# Reading a nanobody interface, mutation by mutation

The surface this nanobody covers combines a helical stretch near the target's N-terminus with strands and loops bearing aromatic, aliphatic and acidic side chains. The target is a conserved DUF2442-domain protein of unknown function from GvMRE, an endosymbiont of Glomus versiforme. All structures and changes in binding described here are predictions, not measurements.

Target sequence: MTRLQEVLQSFRQNERIDVLKKIEEITSGAGKISIVNLVVGEEKITAQLNDGRELSIPIDWFAKWGIENATTDKLKKYEIWEGEEIYFPDLDEVLGIEKFTDGFDAPCE

Starting nanobody: EVQLQASGGGFVQPGGSLRLSCAASGYTLSDYPVGWFRQAPGKEREFVSAIGSGSGSRTYYADSVKGRFTISRDNSKNTVYLQMNSLRAEDTATYYCAPPLGNYGGSSEVNYGYWGQGTQVTVSS

The two are predicted to dock like this:
């Protein structure tokens, strides 16, 4: 395991909570609602927001949007960008915060 | 010590072009987002551009560089590039590339760490 891999894995295990808290503090200070974490369950995904809410959407929505093969394993690989959107690299798809706050038909920003 | 290596800087006239490279050895760079930042003397480090993991289809740019700079990745070479066109004097800075501190990307430097030495870009007539 390289040194970079060791440092990055430590953020994924022991220090990830500290980074998440730092992002939450910054986004809360900016006054906009932001995604600070994503929890991927068997039938739904849940966005944890910086105002303390947890909002869930069904994974079945991906198929209704025309995104096939959105398995939980693929959804567990994600990146949160600016607290506003989630990128899923194994699907090459983006999901905006508005889908959690405004629902299935929310327009992308 | 755990750092990405930026290279490709130099002196260029206004309107010119440069391509910066961000490389790592011994690990797979395509598994991670990469951000480019720059810092001019006496100024704070500012966001330039970022690229998502994987294919690199997700790209982000600061407003000041949109339309002039293009970020890309070549995963077969384990390298991220920043193509800088139509360079201006205000683009003069040390340019850094950095990995994220977690599964987070964006324009804020707090999302990134392990800053290396960077590469100098000087735009002067």

Numbering is sequential along each chain, with no antibody scheme, and CDR1 to CDR3 are the nanobody's binding loops. Each variant is made from and compared with the current lead, initially the starting nanobody. Mutations are carried forward only when a variant takes the lead.

## 1. Position 57

The binder's Ser57, in CDR2, hydrogen-bonds to the target's Tyr87 and Asp92. Does mutating serine 57 to threonine strengthen predicted binding?

No, it roughly matches the current lead. Threonine keeps both bonds, so the shared hydroxyl probably does the work and the extra methyl adds little.

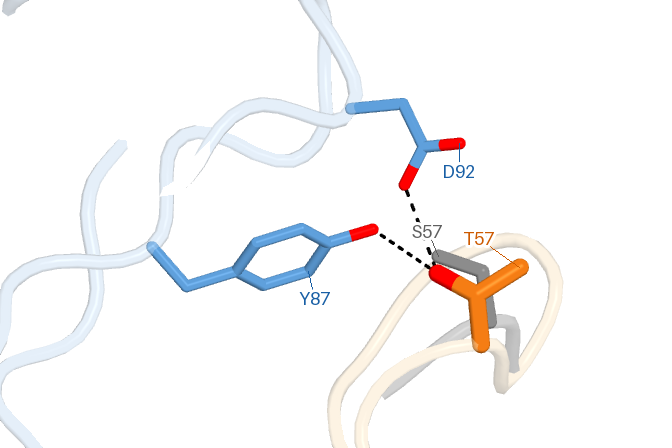
Serine 57 to threonine beside Tyr87 and Asp92, with the old side chain gray, the new one orange and target residues blue. Each close-up shows one of several predicted models, with close polar atoms joined by dashes; the text follows the consensus of the predictions, so the two can differ.

## 2. Position 58

Arg58, in CDR2, forms a salt bridge with the target's Glu85 and rests against Tyr87 and Val94. Does arginine 58 to glutamate impair predicted binding?

Yes, severely, and no reliable pose emerges. Reversing the charge probably turns attraction to Glu85 into repulsion.

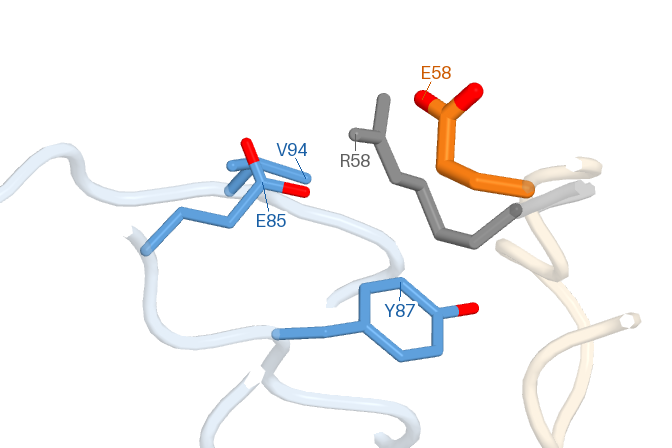
Arginine 58 to glutamate, with the target's Glu85, Tyr87 and Val94.

## 3. Position 105

Gly105, in CDR3, makes backbone-to-backbone hydrogen bonds with the target's Ile80 and Glu82. After mutating glycine 105 to lysine, does predicted binding go down?

Yes, it falls steeply, and the complex cannot be modelled with confidence. Such close backbone pairing may leave no room for a long side chain.

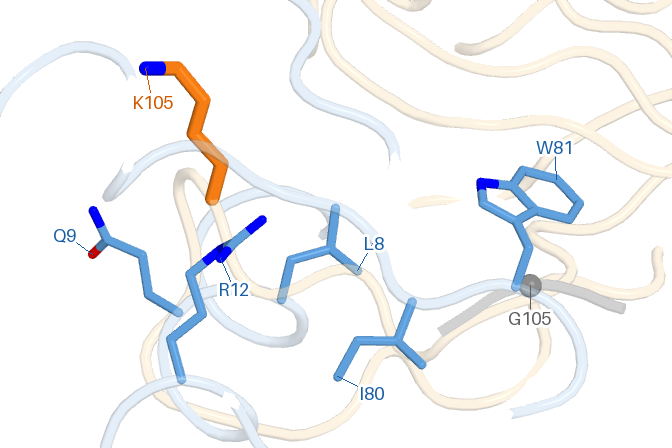
Glycine 105 to lysine, with the target's Arg12, Ile80 and Trp81.

## 4. Position 111

Asn111, in CDR3, only grazes the target's Ile23. Does asparagine 111 to leucine bring stronger predicted binding?

No, it weakens greatly, with no dependable pose. So faint a contact does not explain the loss; asparagine may help shape the loop.

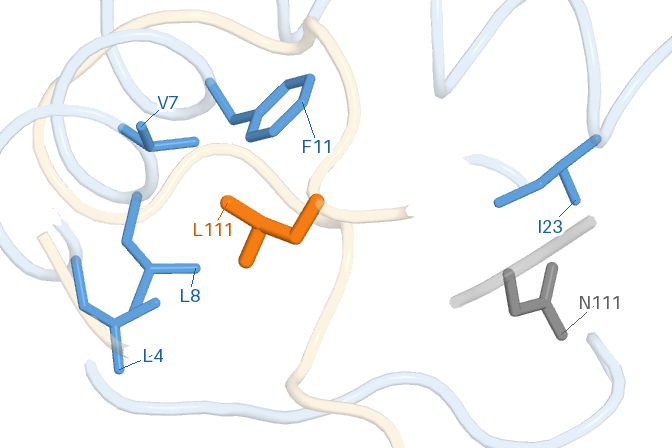
Asparagine 111 to leucine, with the target's Val7, Phe11 and Ile23.

## 5. Position 53

Ser53, in CDR2, hydrogen-bonds to the target's Glu79 through both backbone and side chain. Does serine 53 to aspartate harm predicted binding?

Yes, badly, and the binder's placement becomes uncertain. A carboxylate probably cannot replace the hydroxyl as a donor, and it would repel Glu79.

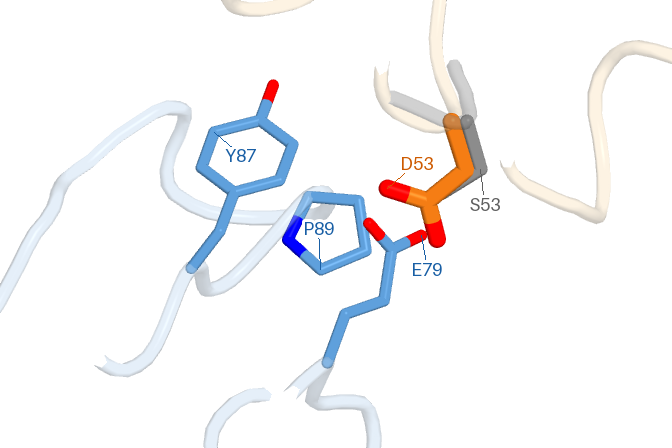
Serine 53 to aspartate, with the target's Glu79, Tyr87 and Pro89.

## 6. Position 33

Pro33, in CDR1, lies against the target's Glu79 and Trp81. With proline 33 to isoleucine, does predicted binding drop?

No, it stays about level. The pose shifts, but isoleucine touches the same residues, suggesting that either nonpolar side chain serves.

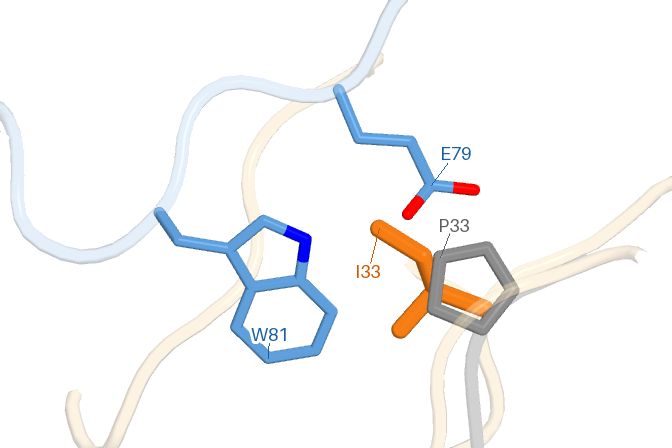
Proline 33 to isoleucine, with the target's Glu79 and Trp81.

## 7. Position 101

Leu101, in CDR3, packs against the target's Val19. Does leucine 101 to valine improve predicted binding?

No, it is essentially unchanged. In a shifted pose, the shorter valine just brushes the target's Arg16, so the Val19 contact seems dispensable.

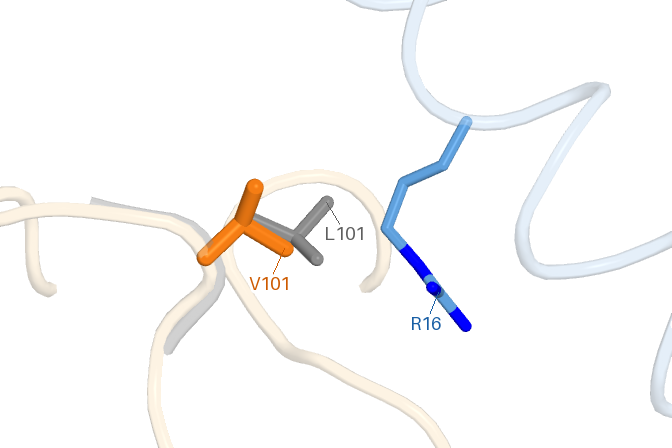
Leucine 101 to valine, with the target's Arg16.

## 8. Position 51

Ile51, in CDR2, makes marginal contact with the target's Trp81. Does isoleucine 51 to leucine impair predicted binding?

No, it is left largely intact. Leucine is equally peripheral, though the pose moves and the binder's Ser57 loses its bonds to Tyr87 and Asp92. Those bonds may therefore be less than essential.

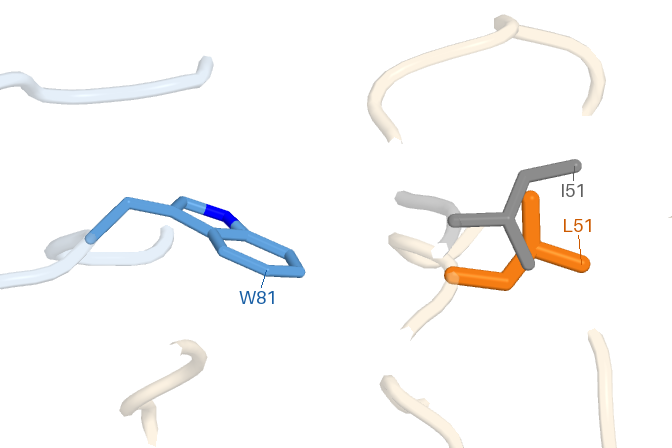
Isoleucine 51 to leucine, with the target's Trp81.

## 9. Positions 58 and 103

Arg58 pairs with the target's Glu85, while Asn103, in CDR3, bonds backbone to backbone with the target's Ile80. After arginine 58 to leucine and asparagine 103 to phenylalanine, does predicted binding go down?

Yes, sharply, leaving no trustworthy pose. Leucine cannot bond to Glu85, and phenylalanine may crowd the backbone pairing, but the two effects cannot be separated.

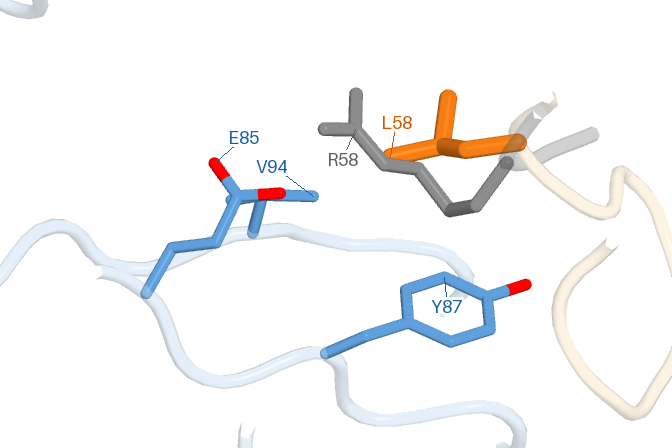
Arginine 58 to leucine, with the target's Glu85, Tyr87 and Val94.

## 10. Position 114

Tyr114, in CDR3, rests on the target's helical Val7. Does tyrosine 114 to tryptophan strengthen predicted binding?

No, it is comparable to the current lead. Tryptophan sits against the target's Phe11 instead, and the binder's Val110 gains contact with Lys22. One nonpolar contact apparently substitutes for another.

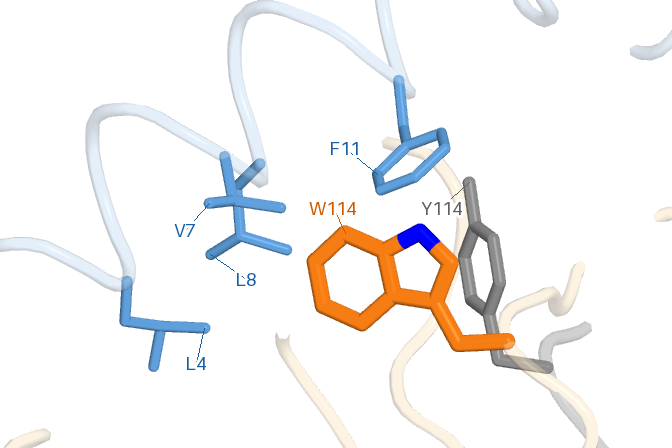
Tyrosine 114 to tryptophan, with the target's Val7, Leu8 and Phe11.

## 11. Positions 58 and 107

Arg58 contacts the target's Glu85, Tyr87 and Val94, and Ser107, in CDR3, hydrogen-bonds to its Glu82. Do arginine 58 to tyrosine and serine 107 to arginine impair predicted binding?

No, they improve it greatly, and this variant becomes the current lead. Tyr58 hydrogen-bonds to Glu85, keeps Tyr87 and Val94, and adds Trp81. Arg107 retains the backbone bond to Glu82 while packing against it and forming a salt bridge.

As the pose shifts, the binder's Tyr60 moves from Trp81 to Glu82, and its Tyr104 trades a bond with the backbone of Val36 for one with that of Gly83. Aromatic packing and charge pairing are both plausible causes, and neither mutation can take sole credit.

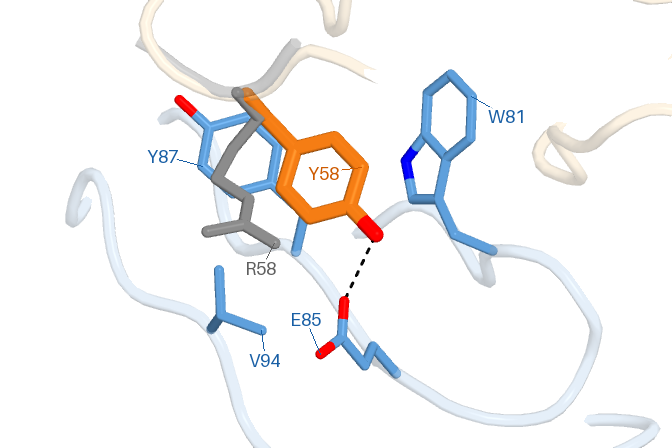
Arginine 58 to tyrosine, with the target's Trp81, Glu85, Tyr87 and Val94.

## 12. Positions 58 and 103

Tyr58 now spans the target's Trp81, Glu85, Tyr87 and Val94; Asn103 pairs with the target's Ile80 backbone in the starting model. With tyrosine 58 to glycine and asparagine 103 to threonine, does predicted binding fall?

Yes, a long way, and no convincing pose remains. Glycine removes a well-connected ring, which could be enough, although branched threonine may also disturb CDR3.

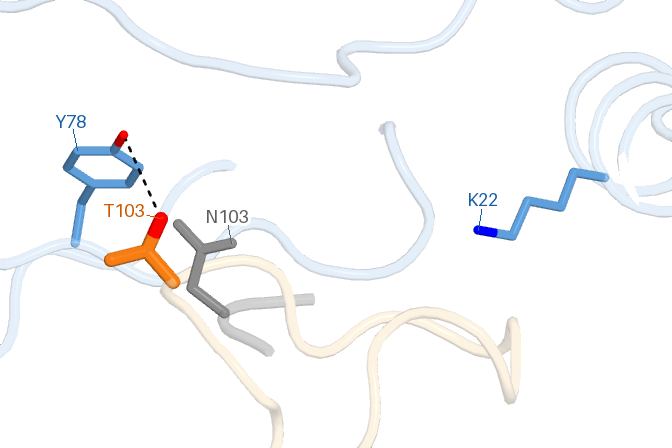
Asparagine 103 to threonine, with the target's Lys22 and Tyr78.

## 13. Position 112

Tyr112, in CDR3, scarcely reaches the target's Trp81. Does tyrosine 112 to lysine bring stronger predicted binding?

No, it is far weaker, and the pose is unreliable. The contacts offer little explanation; perhaps the ring supports the loop's own fold.

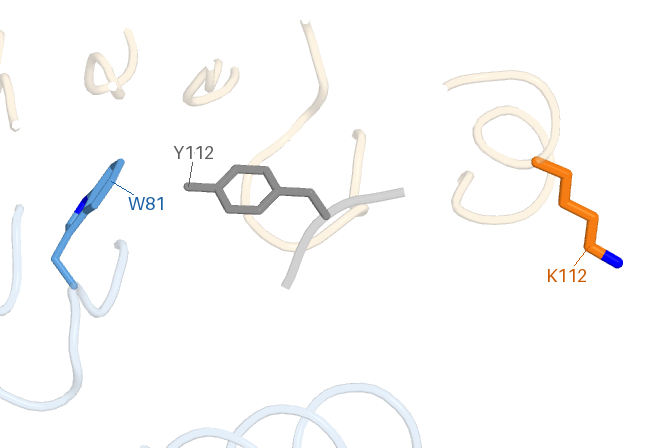
Tyrosine 112 to lysine, with the target's Trp81.

## 14. Positions 53 and 58

Ser53 bonds to the target's Glu79, and Tyr58 to its Glu85 amid nonpolar contacts. Do serine 53 to arginine and tyrosine 58 to arginine harm predicted binding?

Yes, heavily, with no credible pose. Arg58 is accommodated in the starting design, so suspicion falls on position 53, though it is not isolated here. Given the aspartate result, that site may need a small, neutral donor.

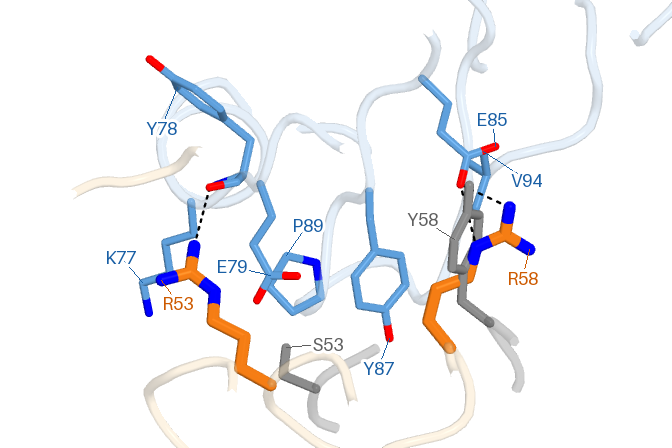
Serine 53 to arginine and tyrosine 58 to arginine, with the target's Glu79, Glu85 and Tyr87.

## 15. Position 104

Tyr104, in CDR3, lies against the target's Ile80 and Gly83 and hydrogen-bonds to the latter's backbone. After tyrosine 104 to aspartate, does predicted binding go down?

Yes, drastically, and the binder has no well-defined placement. Aspartate probably lacks the reach and nonpolar surface required, and it brings negative charge to an acidic region.

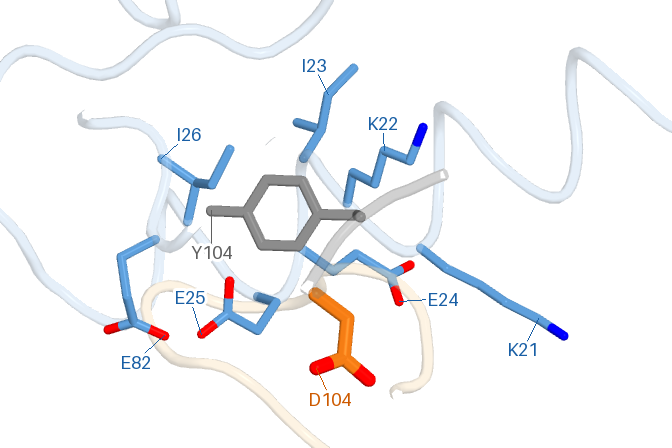
Tyrosine 104 to aspartate, with the target's Ile23, Glu25 and Glu82.

## 16. Position 27

Tyr27, in CDR1, touches the target's Gln5 in the starting design but has no consistent partner in the current lead. Does tyrosine 27 to phenylalanine strengthen predicted binding?

Yes, and this variant takes the lead. Phe27 packs against the target's Leu8 in a shifted pose. The binder's Val2 now meets Gln5, while its Tyr32 and Pro33 reach Phe11. Losing the hydroxyl probably lets the ring settle onto the helix's nonpolar face.

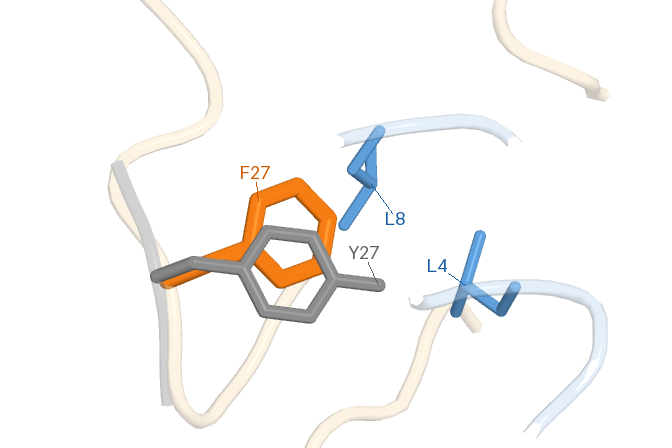
Tyrosine 27 to phenylalanine, with the target's Leu4 and Leu8.

## 17. Position 103

Asn103 now touches the target's Phe11, hydrogen-bonds to Asn14 and Tyr78, and pairs with the Ile80 backbone. Does asparagine 103 to proline impair predicted binding?

No, it improves, giving a new current lead. Proline gives up the side-chain bonds and Phe11 contact, but packs against Asn14 and Tyr78 and keeps the Ile80 bond, evidently through its carbonyl.

The binder's Leu101 gains backbone bonds to Ser10 and Phe11, while its Gly102 loses one to Ser10 and Arg107 stops packing on Glu82. Proline may hold the loop in a favorable shape, something phenylalanine and threonine would not enforce.

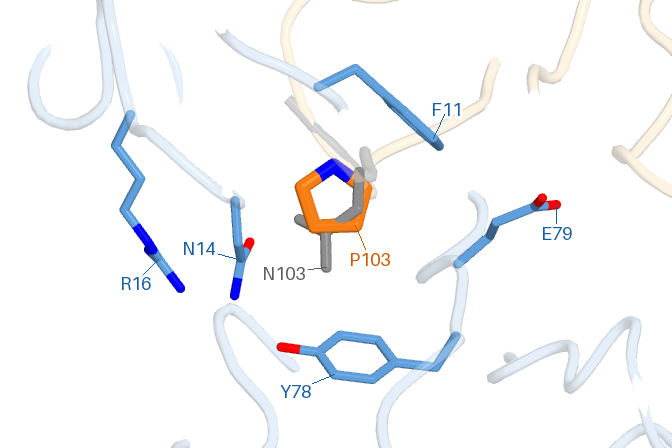
Asparagine 103 to proline, with the target's Phe11, Asn14 and Tyr78.

## 18. Positions 58 and 107

Tyr58 contacts the target's Trp81, Glu85, Tyr87 and Val94, and Arg107 forms a salt bridge with its Glu82. After tyrosine 58 to arginine and arginine 107 to serine, does predicted binding drop?

Yes, it goes down. Arg58 restores the Glu85 salt bridge but misses Val94, and Ser107 offers Glu82 only hydrogen bonds. The binder's Tyr60 regains Trp81, but its Pro33 loses that contact and its Gly105 loses the Glu82 backbone bond. This reversal supports the Tyr58 and Arg107 pair without showing which matters more.

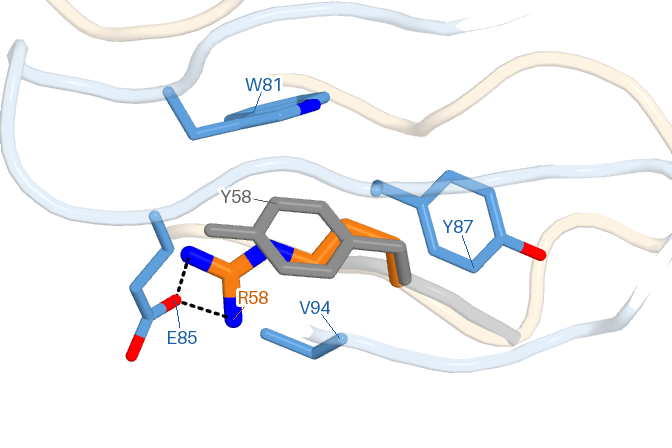
Tyrosine 58 to arginine, with the target's Trp81, Glu85, Tyr87 and Val94.

## 19. Position 102

Gly102, in CDR3, lightly brushes the target's Phe11. Does glycine 102 to proline bring stronger predicted binding?

No, it weakens greatly, and no reliable pose is found. The slight contact does not account for this; the turn may require backbone angles that proline cannot adopt.

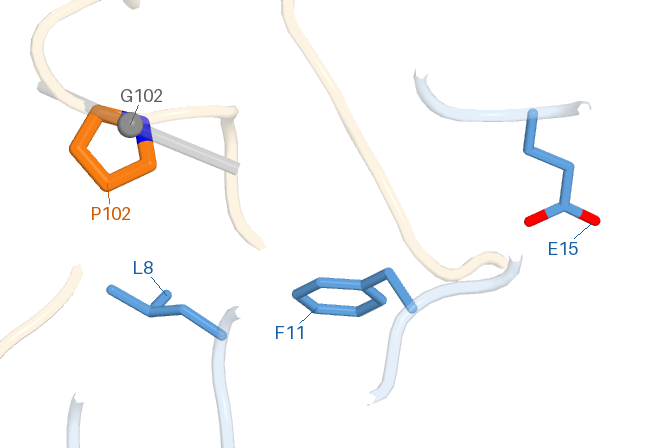
Glycine 102 to proline, with the target's Leu8, Phe11 and Glu15.

## What this target wants from a binder

The best design overall carries tyrosine 27 to phenylalanine, arginine 58 to tyrosine, asparagine 103 to proline and serine 107 to arginine. Its interface is confidently modelled, and its predicted binding is far better than the starting nanobody's.

Final nanobody: EVQLQASGGGFVQPGGSLRLSCAASGFTLSDYPVGWFRQAPGKEREFVSAIGSGSGSYTYYADSVKGRFTISRDNSKNTVYLQMNSLRAEDTATYYCAPPLGPYGGRSEVNYGYWGQGTQVTVSS

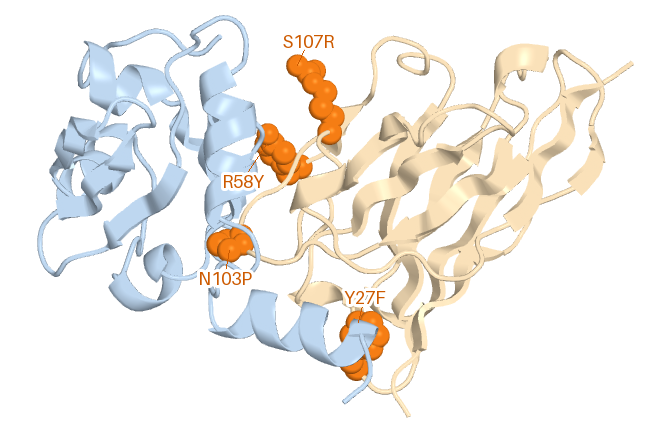
The final complex, with the target pale blue, the binder pale orange and side chains that differ from the start as orange spheres.

Along the target's strands, the predictions favor a small hydroxyl at binder position 53 for Glu79, and tyrosine at 58 to cover Trp81, Tyr87 and Val94 while bonding to Glu85, together with arginine at 107 for Glu82. Serine and threonine serve equally at 57.

In CDR3, they favor proline at 103 and glycine at 105 for backbone pairing with the target's Ile80 and Glu82, with tyrosine between them. Against the target's helix, they favor nonpolar packing, notably the binder's Phe27 on Leu8. Positions 33, 51, 101 and 114 tolerate the similar side chains tried, without gain.

The predictions argue against acidic residues at binder positions 53, 58 and 104, a long side chain at 105 and probably 53, and proline at 102. They also favor keeping Asn111 and Tyr112, whose replacements are very costly even though both residues hardly touch the target.